The nanobody starts out covering a helical stretch near the C-terminus of its target, a VOC domain-containing protein from Actinomycetes, along with the edge of a nearby loop. Nothing here has been measured: the structures and the effects of the mutations are all predictions.

Target: MTTSAMPPDVSGFGRVTQIAWVTDDLDATEAMLSAVFGVKKWTRIPDVHFGPETCTYRGAPADFTATIALSYLDDMQLELILPVSGTSIYTEFLERNSAGLHHVCVEPPDLDVALDHATSQGMEVVQDGVMPGGMRFAYLSAPAAALPYMELVFVPPEIRAFYDYIKNEQA

Starting nanobody: DVQLQESGGGLVQAGGSLRLSCAASGSVSSFSAMGWWRQAPGKEREFVARITSDGDIKLADSVKGRFTISIDSAENTLALQMNRLKPEDTAVYYCFALGNGFYWGQGTQVTVSS

Numbering runs sequentially along each chain, without an antibody scheme. Initially, binder residues F96, L98 and F102 in CDR3 and W37 in the framework gather around the target's F162 and Y165. Each design is compared with the parent, meaning the best sequence so far.

## Design 1: S32T

The predicted affinity of the S32T variant comes out even with the parent's. Neither serine nor threonine at this CDR1 position makes steady contact with the target, so the extra methyl group seems to have nothing to work with. The parent stays.

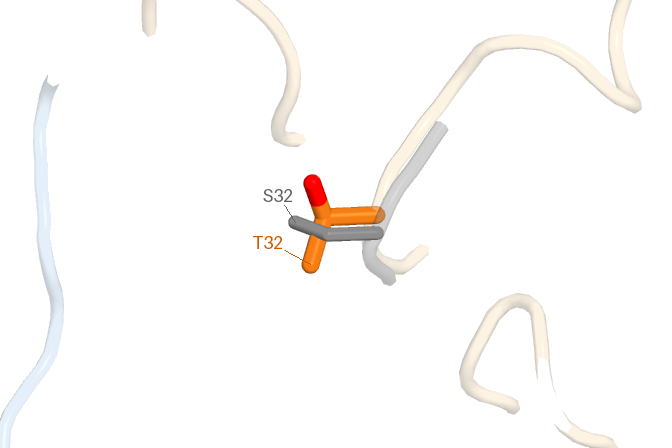
S32T has no target residue near enough to draw; in the close-ups, the old side chain is gray, the new one orange and target residues blue. Dashes in these pictures mark polar contacts in a single prediction; the text counts only contacts that most of the models share.

## Design 2: G101W

The G101W variant is predicted to bind more tightly than the parent. The CDR3 glycine has no lasting contact, whereas tryptophan lies against the target's I45, V48 and P132. These are nonpolar residues outside the helix, and covering them with a broad indole ring probably explains the gain. G101W is carried forward.

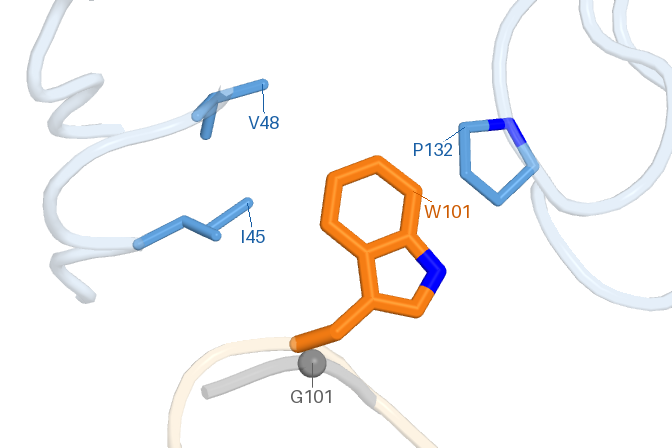
G101W with target residues I45, V48 and P132.

## Design 3: S32T

On the parent containing W101, the S32T form is expected to perform on a par with it. Position 32 still has no steady partner with either side chain, and the mutation is not kept.

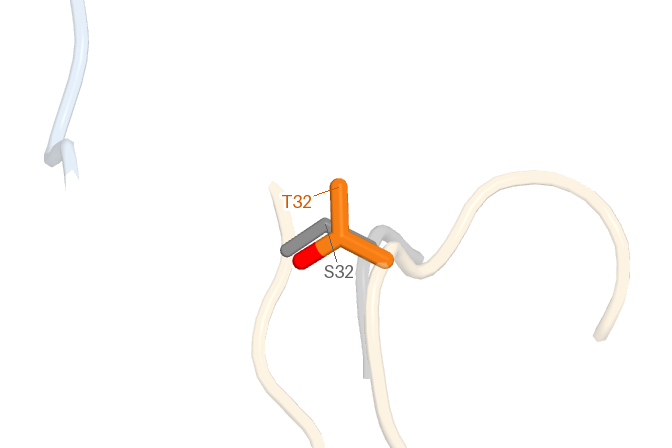
S32T, with no target residue close enough to show.

## Design 4: R50H

Following R50H, the modelled complex shows impaired binding. In CDR2, the arginine rests against the target's Y165 and forms a salt bridge with E169, though it also sits near the like-charged K41. Histidine escapes that repulsion, but loses the Y165 contact and has only a hydrogen bond to E169. The trade appears unfavorable, even with binder R45 gaining contact with target A161. R50 stays.

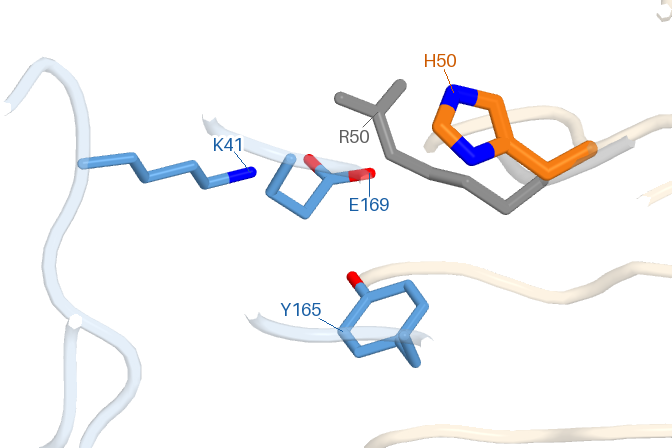
R50H with target residues K41, Y165 and E169.

## Design 5: F102G

With F102G, the binder is predicted to hold the target far less firmly. The CDR3 phenylalanine sits against the target's I159 and F162, while glycine only grazes F162. Binder W101 also loses V48 and P132, and W37 loses the target's D164. This suggests that the side chain at 102 both covers hydrophobic surface and supports its neighbor. The mutation is dropped.

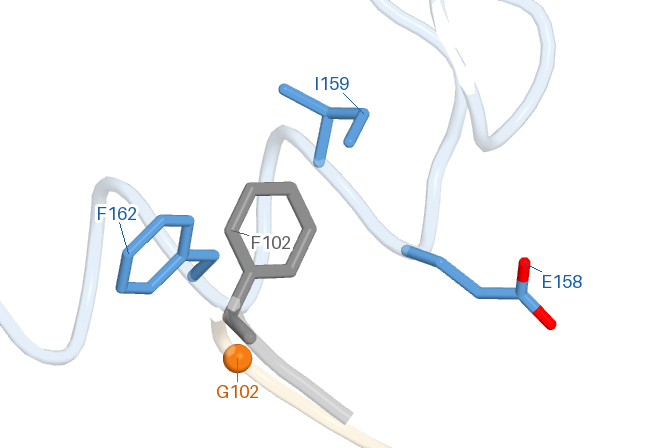
F102G with target residues E158, I159 and F162.

## Design 6: D56E

Following D56E, computed binding is essentially unaltered. Both acids form a salt bridge from CDR2 to the target's K41, so the additional methylene apparently changes little. The parent keeps D56.

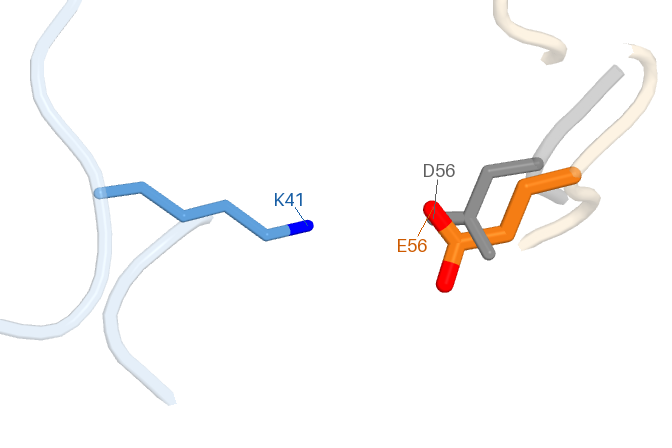
D56E with target residue K41.

## Design 7: S32T+R50A+F102L

The predicted affinity of S32T+R50A+F102L comes out ahead of the parent's. T32 now brushes the target's R44 and P46. A50 gives up the E169 salt bridge, removes the positive charge near K41 and only lightly touches Y165. L102 keeps phenylalanine's contacts with I159 and F162.

The surroundings shift too. Binder F47 moves from target N168 to Y165, L98 gains I45, and R45 gains A161, while the W37 contact with D164 and K58's hydrogen bond to the N168 backbone disappear. The binder may be settling differently, but no single mutation can take the credit. All three are carried forward.

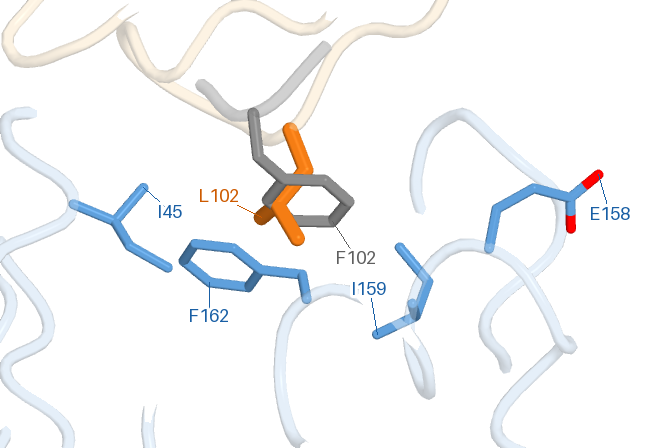
F102L with target residues I45, E158, I159 and F162.

## Design 8: N100S

The N100S variant is expected to bind less tightly than the parent. Asparagine and serine at this CDR3 position both skim the target from I45 to H49, so the contacts don't explain the loss. N100 stays.

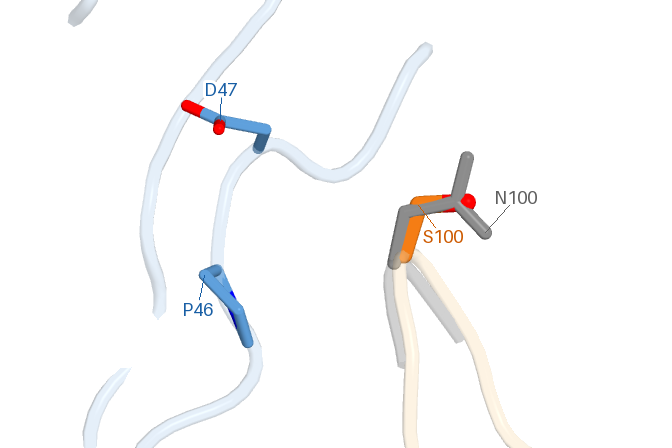
N100S with target residues P46 and D47.

## Design 9: L102Y

Against the target, the L102Y form is predicted to perform better than the parent. Tyrosine retains leucine's contacts with I159 and F162 and extends to the target's I45 and Y163, while binder W37 picks up F162. The larger ring likely fills the space between strand and helix more fully. Y102 joins the parent.

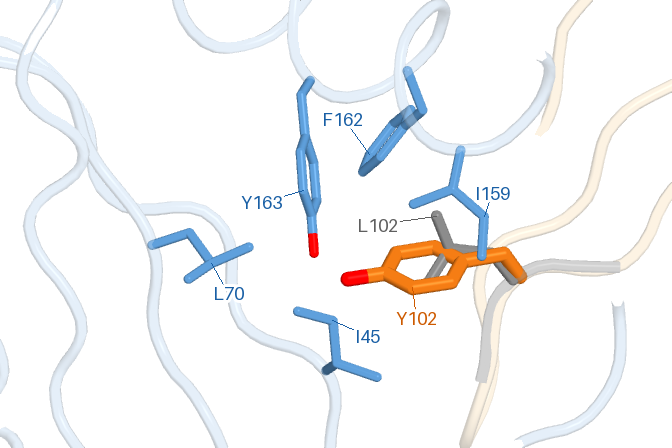
L102Y with target residues I45, L70, I159, F162 and Y163.

## Design 10: K58R+N100M+Y102I

Following K58R+N100M+Y102I, the modelled complex shows severely impaired binding. In the parent, K58 in CDR2 and N100 touch the target only lightly, whereas Y102 is nestled among I45, I159, F162 and Y163. The variant can't be placed reliably on the target, so its contacts are unknown. Losing the tyrosine is a plausible cause, but the three effects can't be separated. None is kept.

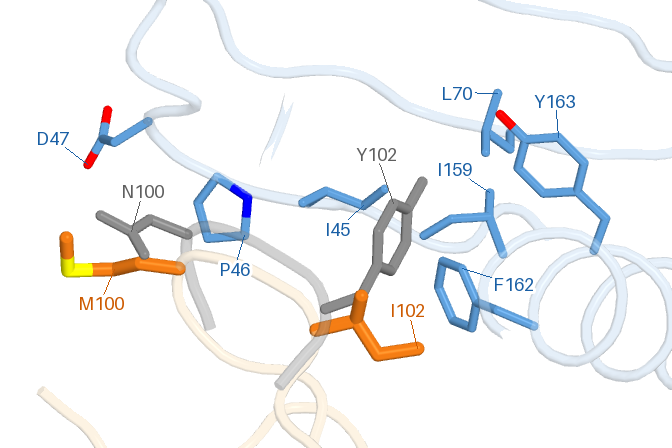
Y102I and N100M with target residues I45, P46, D47, L70, I159, F162 and Y163.

## Design 11: L98V

With L98V, the binder is expected to hold the target less firmly. Both CDR3 side chains contact the target's I45 and F162, but the shorter valine may fill the gap between them less snugly. Elsewhere, binder T32 gains contact with target R44, including a backbone hydrogen bond, and binder R45 loses A161. The parent keeps L98.

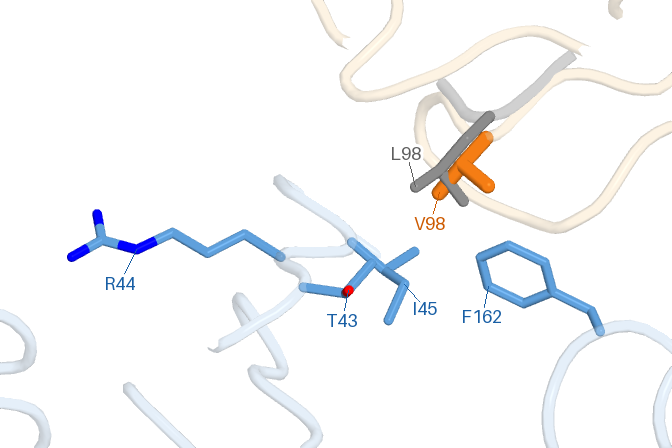
L98V with target residues T43, R44, I45 and F162.

## Design 12: F96I

Following F96I, predicted binding is reduced. Isoleucine still reaches the target's F162 from the base of CDR3, but a branched aliphatic group may match that ring less well than another aromatic does. Framework contacts also rearrange: W37 gains target A161 as R45 loses it, and W104 gains G133 and I159. F96 stays.

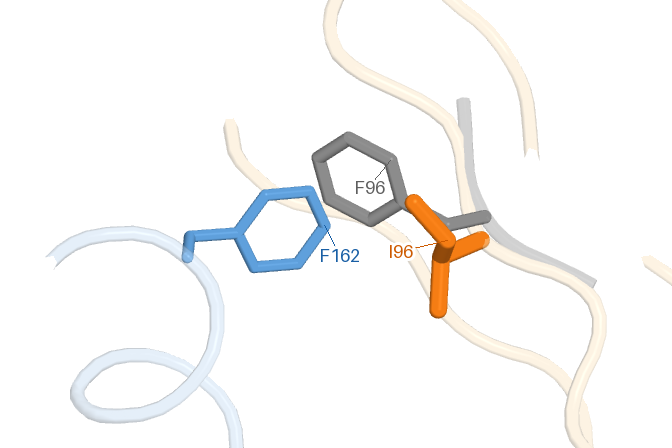
F96I with target residue F162.

## Design 13: N100D

The computed affinity of the N100D variant comes out behind the parent's. Aspartate makes the same glancing contacts with target I45 through V48, and binder W37 shifts from F162 to A161. A negative charge near the target's D47 could hurt, but neutral serine also loses ground here. Asparagine may instead help shape the loop, which the contacts can't confirm. It is retained.

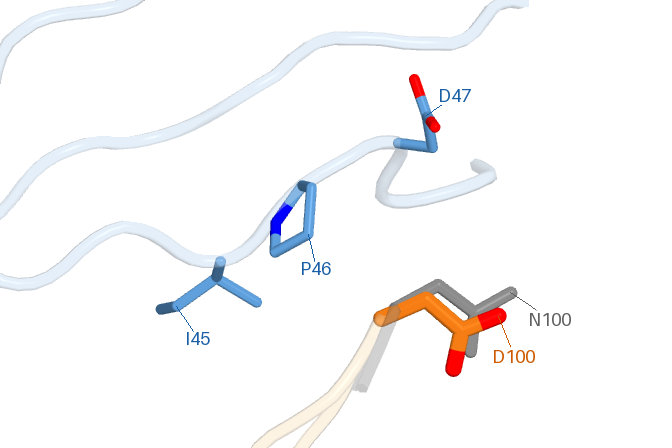
N100D with target residues I45, P46 and D47.

## Design 14: A33V

The A33V variant is predicted to bind more tightly than the parent. The CDR1 alanine has no steady contact, while valine reaches both F162 and Y165 on the target, probably filling a small hydrophobic gap. Binder T32 also gains a hydrogen bond to the target's R44 backbone, and binder E44 no longer sits close to the like-charged D164. A33V is carried forward.

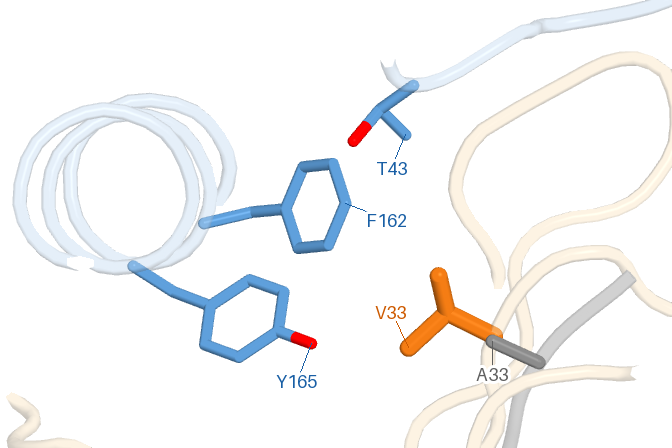
A33V with target residues T43, F162 and Y165.

## Design 15: A50V

Against the target, the A50V form is expected to perform about as well as the parent. Both residues lean on the target's Y165. However, V33 loses F162 and Y165, T32 loses its hydrogen bond, and E44 returns to the vicinity of D164, so any benefit from the extra bulk may be cancelled out. A50 stays.

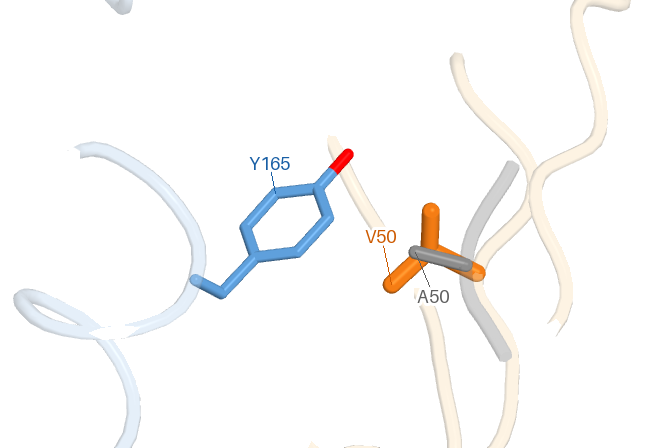
A50V with target residue Y165.

## What this target wants

The best overall is design 14, which carries S32T+A33V+R50A+G101W+F102Y. It is predicted to bind far better than the starting nanobody, with a confidently modelled interface.

Final nanobody: DVQLQESGGGLVQAGGSLRLSCAASGSVSSFTVMGWWRQAPGKEREFVAAITSDGDIKLADSVKGRFTISIDSAENTLALQMNRLKPEDTAVYYCFALGNWYYWGQGTQVTVSS

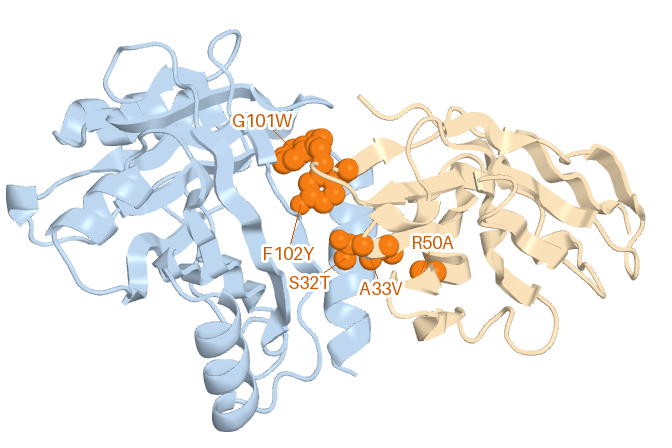
The whole final complex, with the target pale blue, the binder pale orange and side chains that differ from the start as orange spheres.

The predictions favor nonpolar coverage of the target's F162 and Y165, extended toward I45 and P132. Binder position 101 suits tryptophan, which in the final model contacts V48, M131, P132 and M135 and hydrogen-bonds to the P132 backbone. Position 102 suits tyrosine, which spans strand and helix and hydrogen-bonds to Y163. Around them, the models prefer aromatic F96, the longer leucine at 98 and valine at 33, with framework W37 and F47 helping to cover the helix.

There is more freedom at the edges: alanine or valine serves at 50, and either acid at 56. The salt bridge to E169 appears dispensable, at least alongside the other mutations. The predictions argue against stripping the side chain from 102, shrinking 96 or 98, putting histidine at 50, or replacing N100 with serine or aspartate, however slight its contacts look.